User: I'd like to learn what makes a binder better against tRNA(His) 5'-end guanylyltransferase from Phyllobacteriaceae, going one substitution at a time. The sequence may be only one domain of the enzyme.
Target: MFEAESPIPCQIIAFPLTKRVAKIRDVAAKLMEKATDRQAEAYRNQIADTLFRHLERIGVKEDEQDEQVGAFFTAVELELSRLYDLTEDYGDTSAY
Starting nanobody: EVQLVESGGGLVQAGGSLRLSCVASGIIRFLSIMAWYRQPPGNERDWVATILLTRTKYADSVKGRFTVSRDNAKNTLYLQMNSLEPEDTATYYCWDKINGIWGQGTLVTVSS

The predicted pose of the binder on its target:
């Protein structure tokens, strides 16, 4: 099986979403503020739809959209874990 | 510790249906990025379906027959398998991308 080399499809190179560290931290902080798991799920979905629509609008192909948004939310979840660990590190008085 | 446990596998005749469940236990926030894979006897593990936040994607061989879904209140990922064929015989695994964790698998056998 051989790849055809021409014509080469036009490719849009977008700034990786994982490089938007301030946005990742903002989304993680807002997820921590949600009162219920249902509200947090709705917020995740709202942000995801916004990111997918943005990437679609600027011409990023669907496979790259999936990669970018998936990596973004992996980074958000890691930041959330960091925030929860930080709270436990400072607030644990039962160890005394 | 997060663990994934699949269930719902078994023996079914061709044309039949099964629903697989993957229950996440331990500290679970949300099942945002999850997938199903399958390993036919004597073969490599093949991708079946992914749920990525609001999107679902399927391998061509299962499109129209399989449906992945999620119930975050129950920490459960589902795979509804319809119109099963002998070629669907495999051990089915769920996978959590964020935690990098596989389940132990559930065997599906489709007889002709």
How does the starting design sit?

Reply: A caution first: every structure and every verdict on binding here comes out of a computer model, and none has been checked at the bench. Numbering simply runs along each chain, not by an antibody scheme.

The nanobody is modelled against a helical surface of the target. In its first loop (CDR1), Arg29 lies against the target's Tyr84, Phe30 against Arg44 and Ile33 against Gly70. The second loop (CDR2) does much of the work. Leu52 covers Phe52 and Asp66, Leu53 covers Ala48 and Phe73, and Thr54 hydrogen-bonds to Asp49. Arg55 forms salt bridges with Glu62 and Asp66, and Lys57 forms another with Asp66. Framework residue Asn72 hydrogen-bonds to Glu41, and Ile98 in the third loop (CDR3) rests on Glu77. This design is the first running best.

User: Does proline in place of Ile33 make the binder–target association less stable?

Reply: Yes, the association is predicted to become much less stable, so the running best is unchanged. Ile33, in CDR1, lies against the target's Gly70. With Pro33 the model settles on no trustworthy placement, so no new contacts can be read. Proline's rigid ring restricts the backbone, which may disturb the loop.

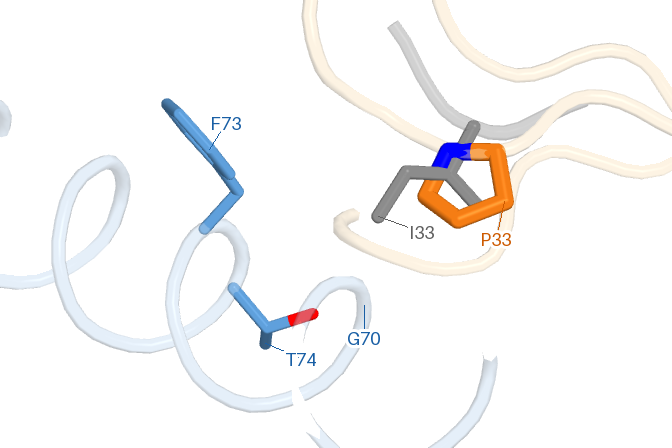
Proline in place of the binder's Ile33, laid onto the earlier design's pose, near target Gly70, Phe73 and Thr74; old side chain gray, new one orange, target residues blue. Dashes in these pictures mark polar contacts in a single prediction; a bond that most other predictions lack is treated as absent in the text.

User: I wonder if you could help me understand the effect of histidine in place of Ser32, together with asparagine in place of Lys57, on how well the binder recognises the target.

Reply: Recognition is predicted to suffer, and neither substitution is kept. Ser32 in CDR1 has only slight contact with the target's Arg44 and Glu77, while Lys57 in CDR2 forms a salt bridge with Asp66. The variant's own contacts are too uncertain to describe. Asparagine has no charge to offer Asp66, a likely cost, but the two changes came together and can't be judged apart.

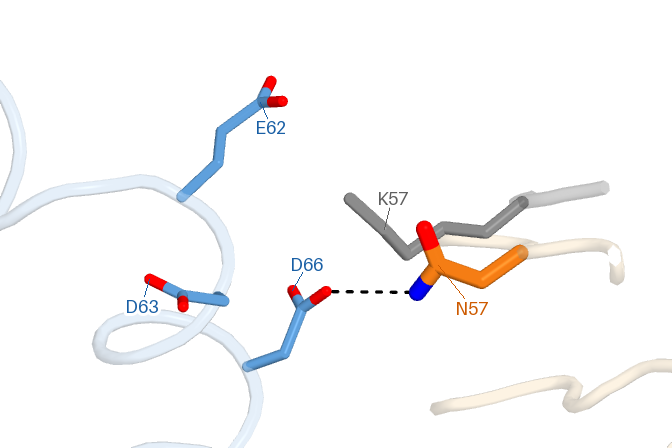
Asparagine in place of the binder's Lys57, with target residues Glu62, Asp63 and Asp66.

User: Describe the binding consequence of the variant with glutamine in place of Leu53.

Reply: Decline, by prediction; the running best keeps Leu53. That CDR2 leucine covers the target's Ala48 and Phe73. The model can't place Gln53 with confidence. Glutamine is polar, so in this version of the binder it may give up greasy contact without enough in return.

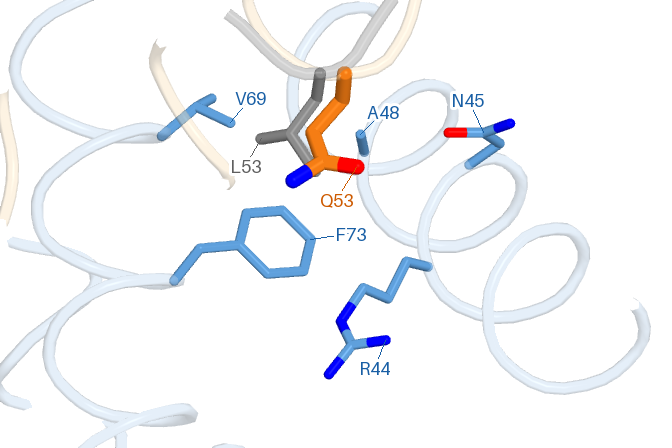
Glutamine in place of the binder's Leu53, with target residues Arg44, Asn45, Ala48, Val69 and Phe73.

User: Is the variant with proline in place of Arg55 going to bind the target worse?

Reply: Yes, much worse, according to the prediction, and Arg55 stays. This CDR2 arginine lies on the target's Phe52, hydrogen-bonds to Gln65 and forms salt bridges with Glu62 and Asp66. Pro55 has no reliable modelled position. It carries no charge, so the loss of attraction to those acids is a probable reason.

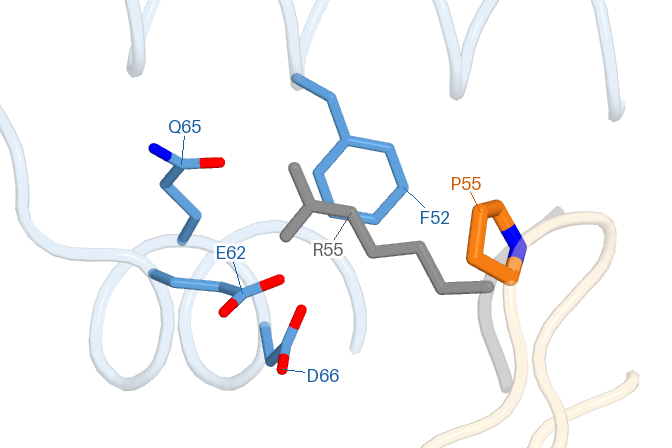
Proline in place of the binder's Arg55, laid onto the earlier design's pose, with target residues Phe52, Glu62, Gln65 and Asp66.

User: If the binder carried serine in place of Phe30 and glutamine in place of Thr54, would its binding to the target get stronger?

Reply: No, it is predicted to weaken instead, and the running best stands. Phe30 in CDR1 lies against the target's Arg44. Thr54 in CDR2 touches Asn45 and Asp49, with a hydrogen bond to Asp49. The model leaves the new contacts unresolved. Serine is much smaller than phenylalanine and may cover less of the target, but the pair doesn't show which substitution matters more.

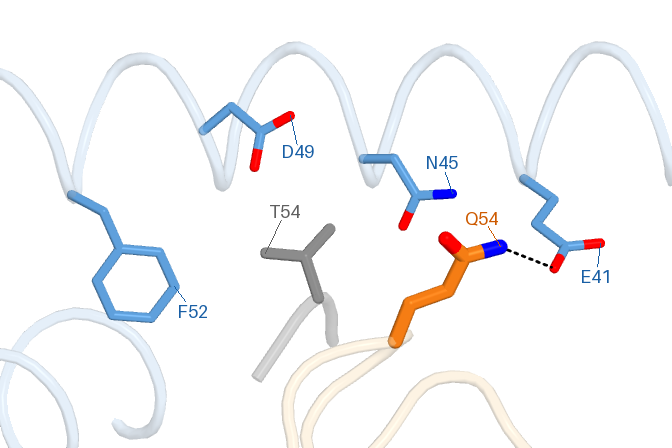
Glutamine in place of the binder's Thr54, with target residues Glu41, Asn45, Asp49 and Phe52.

User: Gain, loss or no change from arginine in place of Phe30 plus leucine in place of Ile98?

Reply: A large loss, as modelled; both original residues remain. Phe30 sits on the target's Arg44, and Ile98, in CDR3, on Glu77. Neither replacement has a dependable placement. Arginine at position 30 could bring a second positive charge towards Arg44, which would be unfavourable, though the leucine may contribute too.

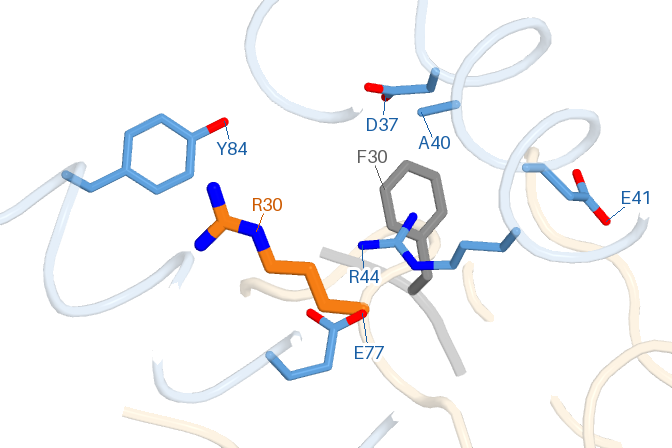
Arginine in place of the binder's Phe30, laid onto the earlier design's pose, with target residues Asp37, Ala40, Glu41, Arg44, Glu77 and Tyr84.

User: Does asparagine in place of Ile98 make the binder–target association less stable?

Reply: Yes, the association is expected to become much less stable, and the running best is untouched. Ile98 lies against the target's Glu77, but the model offers no firm position for Asn98. With one side of the comparison missing, the contacts don't explain the size of the drop.

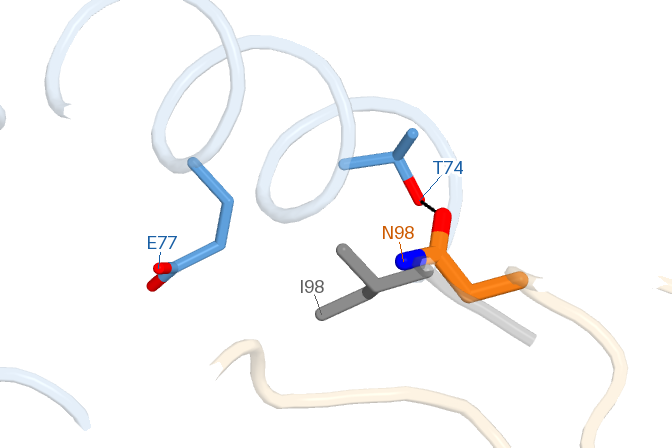
Asparagine in place of the binder's Ile98, with target residues Thr74 and Glu77.

User: I wonder if you could help me understand the effect of arginine in place of Lys97, combined with leucine in place of Ile98, on how well the binder recognises the target.

Reply: Recognition is predicted to suffer, so neither is carried forward. Both positions are in CDR3: Lys97 only grazes the target's Thr74, and Ile98 rests on Glu77. The new arrangement is unclear. Arginine keeps lysine's positive charge and leucine keeps isoleucine's greasy character, so simple chemistry doesn't account for the result, nor can the two be separated.

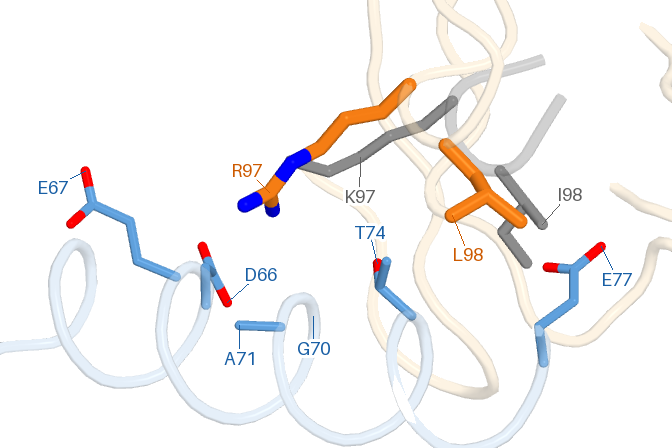
Arginine in place of the binder's Lys97 and leucine in place of Ile98, with target residues Asp66, Glu67, Gly70, Ala71, Thr74 and Glu77.

User: Describe the binding consequence of the variant with asparagine in place of Ile33.

Reply: Improvement, by prediction, and Asn33 joins the running best. Oddly, its own contact shrinks: Ile33 lay against the target's Gly70, while Asn33 scarcely reaches it. Neighbours gain instead, with Phe30 now touching Glu41, Leu52 touching Gly70 and Ile98 touching Thr74. Perhaps the polar side chain lets the surrounding residues settle closer, but the contacts don't prove that.

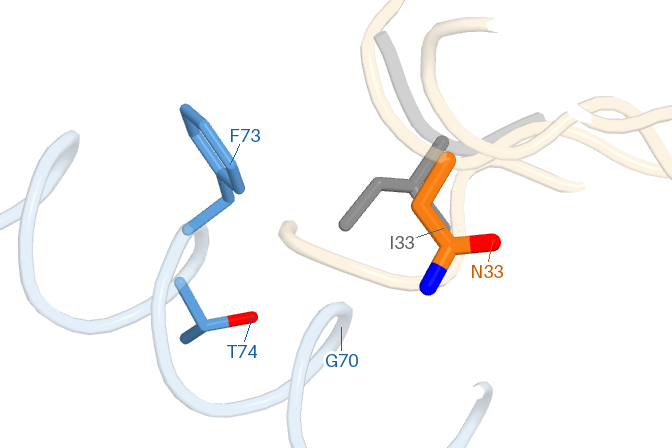
Asparagine in place of the binder's Ile33, with target residues Gly70, Phe73 and Thr74.

User: With Asn33 in place, is the variant with histidine in place of Leu53 going to bind the target worse?

Reply: Yes, worse, the model predicts, and Leu53 stays. Leu53 now touches the target's Arg44, Ala48 and Phe73, and His53 touches the same three. The contact list therefore doesn't explain the decline. Histidine's more polar ring may simply suit this mostly greasy spot less well.

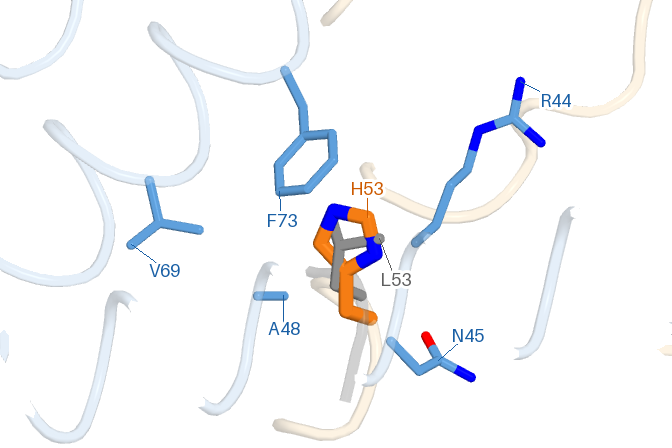
Histidine in place of the binder's Leu53, with target residues Arg44, Asn45, Ala48, Val69 and Phe73.

User: If the binder carried phenylalanine in place of Arg29 and aspartate in place of Ile98, would its binding to the target get stronger?

Reply: No, it is predicted to weaken greatly instead, and the running best holds. In CDR1, Arg29 had a salt bridge with the target's Asp37 and a hydrogen bond to Tyr84; Phe29 keeps no steady contact. In CDR3, Ile98 touched Thr74 and Glu77, whereas Asp98 hydrogen-bonds to Thr74 but sits near Glu77, negative beside negative. The pose shifts, Ile28 gains contacts with Glu77 and Leu80, and Leu52 loses Phe52. The charge changes are a plausible cause, with the blame shared between two substitutions.

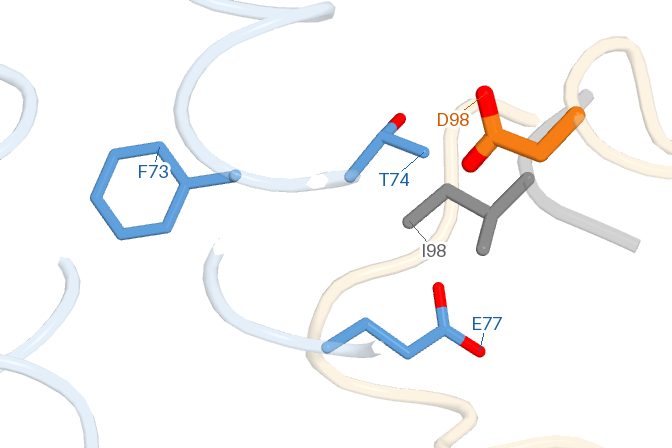
Aspartate in place of the binder's Ile98, with target residues Phe73, Thr74 and Glu77.

User: Gain, loss or no change from threonine in place of Arg55?

Reply: A large loss, on the model's reckoning, so Arg55 remains. In the running best it lies on the target's Phe52, hydrogen-bonds to Gln65 and pairs with Asp66. Thr55 can't be placed with confidence. Threonine is short and uncharged, so it probably can't replace the attraction to Asp66.

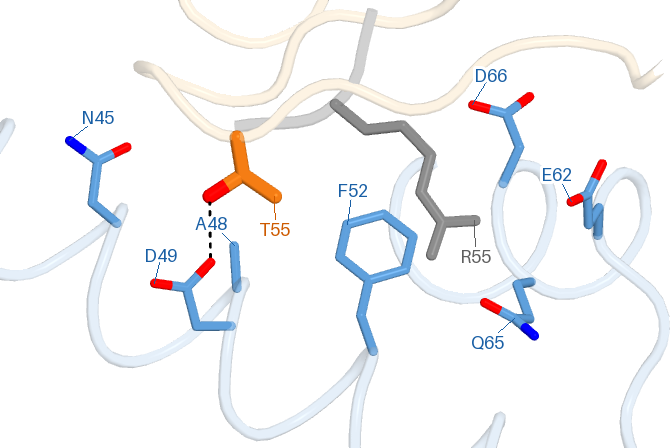
Threonine in place of the binder's Arg55, with target residues Asn45, Ala48, Asp49, Phe52, Glu62, Gln65 and Asp66.

User: Does isoleucine in place of Thr54 make the binder–target association less stable?

Reply: No, stability is predicted to be about the same, and the running best keeps Thr54. Threonine touches the target's Asn45 and hydrogen-bonds to Asp49. Isoleucine gives up that bond but touches Asn45, Asp49 and Phe52. Elsewhere, Ser32 gains a hydrogen bond to Arg44, while Leu52 loses Gly70 and the binder's Arg70 comes near Arg44, positive beside positive. Greasy contact may roughly offset the lost polar one.

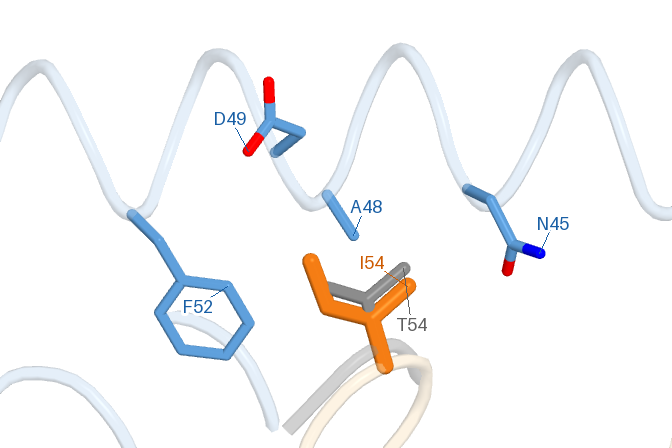
Isoleucine in place of the binder's Thr54, with target residues Asn45, Ala48, Asp49 and Phe52.

User: I wonder if you could help me understand the effect of isoleucine in place of Arg55 on how well the binder recognises the target.

Reply: Recognition is predicted to suffer badly, and Arg55 is retained. The arginine's contacts are those just described: Phe52, Gln65 and the salt bridge with Asp66. Ile55 has no settled position in the model. Isoleucine is greasy and uncharged, so it can't answer the acidic Asp66, which likely matters here.

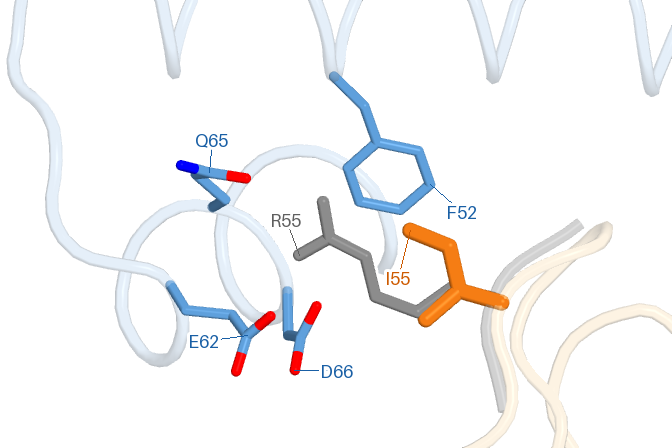
Isoleucine in place of the binder's Arg55, laid onto the earlier design's pose, with target residues Phe52, Glu62, Gln65 and Asp66.

User: Describe the binding consequence of the variant with glutamine in place of Leu53 and serine in place of Ile98.

Reply: Improvement, as predicted, and both substitutions join Asn33 in the running best. Gln53 keeps Leu53's contacts with the target's Arg44, Ala48 and Phe73 and adds a hydrogen bond to Asn45. Ser98 gives up Glu77 but hydrogen-bonds to Thr74. Phe30 trades Glu41 for Leu31, Glu77 and Leu80. The new polar bonds may help. Glutamine alone was predicted to be worse in the original binder, so the setting seems to matter, and the credit can't be divided.

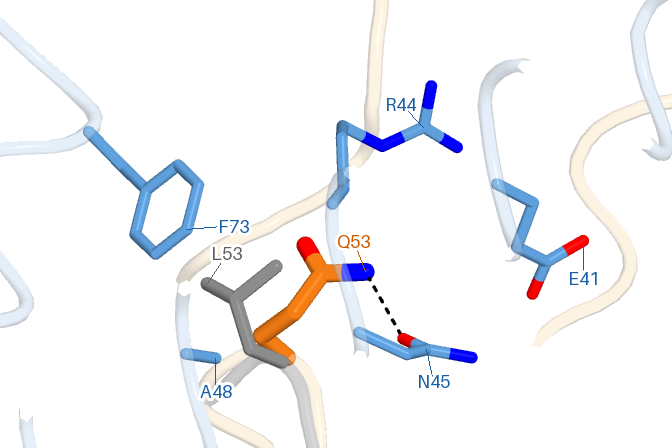
Glutamine in place of the binder's Leu53, with target residues Glu41, Arg44, Asn45, Ala48 and Phe73.

User: Is the variant with threonine in place of Ser32 going to bind the target worse?

Reply: No, better, according to the model, so Thr32 is carried forward too. Serine and threonine, here in CDR1, both touch the target's Phe73 and hydrogen-bond to Glu77. Gln53 loses its contact with Phe73. Threonine keeps the hydroxyl and adds a methyl group, which may fill space a little better, though the contact list itself shows no gain.

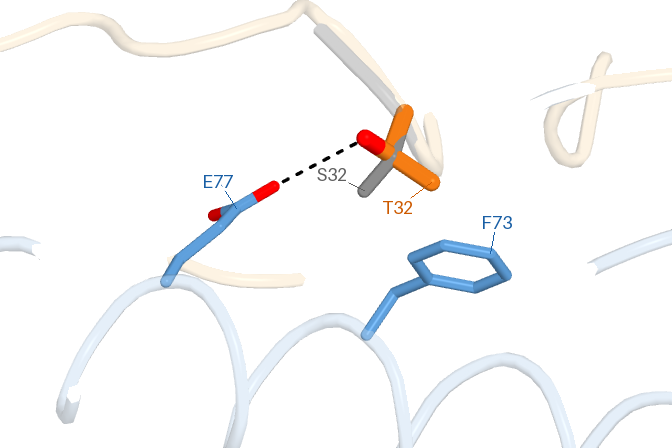
Threonine in place of the binder's Ser32, with target residues Phe73 and Glu77.

User: If the binder carried tyrosine in place of Arg55, would its binding to the target get stronger?

Reply: No, predicted binding stays about the same, and the running best keeps Arg55. The arginine touches the target's Phe52 and Glu62, hydrogen-bonds to Gln65 and pairs with Asp66. In a different pose, Tyr55 touches Asn45, Ala48, Asp49 and Phe52 and hydrogen-bonds to Asp49. Its aromatic ring and hydroxyl may make up for the missing charge, but only by way of another arrangement.

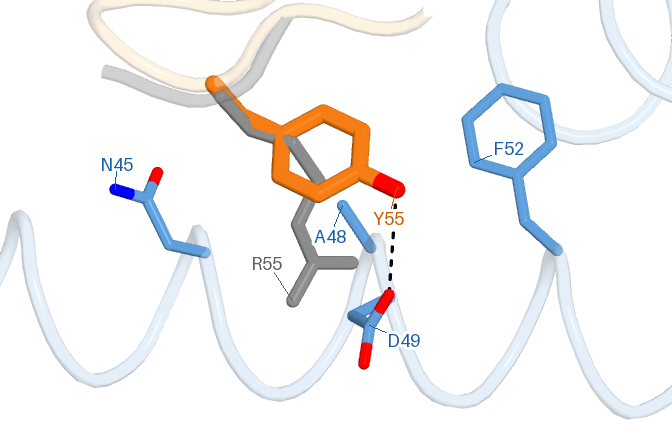
Tyrosine in place of the binder's Arg55, with the old binder laid onto the new pose, and target residues Asn45, Ala48, Asp49 and Phe52.

User: Gain, loss or no change from tryptophan in place of Phe30 plus arginine in place of Thr32?

Reply: A large loss, by prediction, and neither is adopted. Phe30 touches the target's Arg44 and Leu80; Trp30 keeps only Leu80. Thr32 had Phe73 and a hydrogen bond to Glu77, whereas Arg32 merely skims Arg44. Two positive charges near each other there are a likely handicap, but the tryptophan may also be at fault.

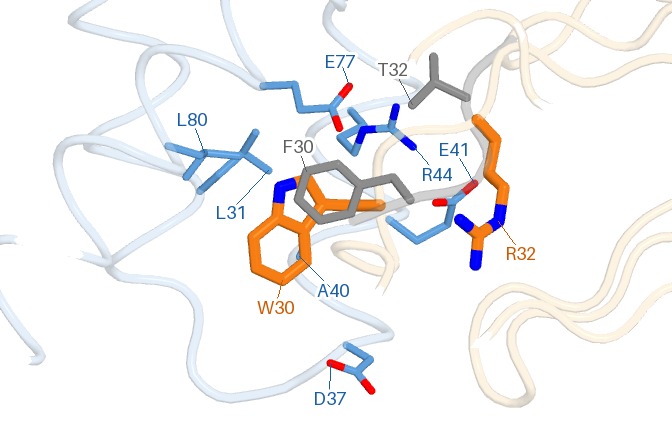
Tryptophan in place of the binder's Phe30 and arginine in place of Thr32, with target residues Leu31, Asp37, Ala40, Glu41, Arg44, Glu77 and Leu80.

User: Does histidine in place of Phe30, along with threonine in place of Leu52, make the binder–target association less stable?

Reply: Yes, the association is predicted to become much less stable, and the running best stays put. His30 gains a hydrogen bond to the target's Arg44 and touches Glu77, but loses Leu80. Leu52 covered Phe52, Asp66, Val69 and Gly70; Thr52 keeps only Asp66. Thr32 also loses its hydrogen bond to Glu77, and Arg55 and Lys57 lose contact with Glu62. Threonine's smaller size probably costs greasy cover, though the histidine's share is unknown.

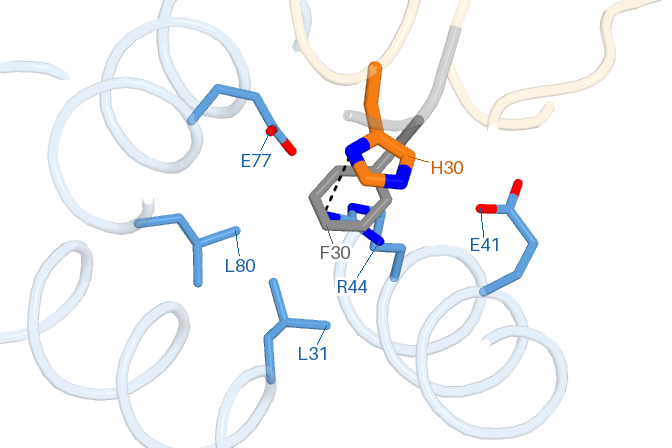
Histidine in place of the binder's Phe30, with target residues Leu31, Glu41, Arg44, Glu77 and Leu80.

User: Which design stands at the end, and how does it compare with the start?

Reply: The overall best carries Thr32, Asn33, Gln53 and Ser98, and is predicted to bind far better than the starting design. The model is confident of its interface, which includes salt bridges from Lys57 to the target's Glu62, Asp63 and Asp66, from Lys97 to Glu67, and from framework Arg70 to Glu41.
Final design: EVQLVESGGGLVQAGGSLRLSCVASGIIRFLTNMAWYRQPPGNERDWVATILQTRTKYADSVKGRFTVSRDNAKNTLYLQMNSLEPEDTATYYCWDKSNGIWGQGTLVTVSS

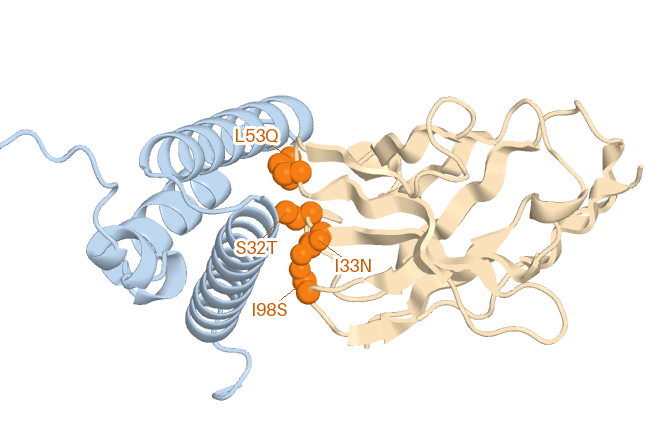
The whole final complex, with the target pale blue, the binder pale orange, and the side chains that differ from the start as orange spheres.

User: So what does this target want from a binder?

Reply: The predictions favor positive charge facing the target's acidic stretch, Glu62 to Glu67. Arg55 is the best-supported case: proline, threonine and isoleucine were each predicted far worse there, and tyrosine only matched it in another pose. Lys57 and Lys97 fit the same idea, though each was changed only alongside another residue.

Next to that stretch, position 52 appears to want a greasy side chain such as leucine over Phe52, Val69 and Gly70. Position 30 seems to suit phenylalanine, against Arg44 and Leu80. Both lessons are tentative, because every replacement there came with a second change.

Polar side chains suit several other places. Position 32 favors a small hydroxyl residue, threonine over serine, near Phe73 and Glu77. Position 33 favors asparagine and disfavors proline, for reasons the contacts leave open. Position 54 accepts threonine or isoleucine about equally.

Positions 53 and 98 call for care. Glutamine and serine were favored as a pair, after Asn33 was in place; glutamine alone in the original binder was not, nor was histidine at 53 later. At 98, asparagine alone was predicted far worse, and aspartate, near Glu77, did badly in company.

What to avoid, then, is losing the charge at 55 without a new arrangement to replace it, putting proline at 33, and probably adding positive charge beside Arg44 or negative charge beside Glu77.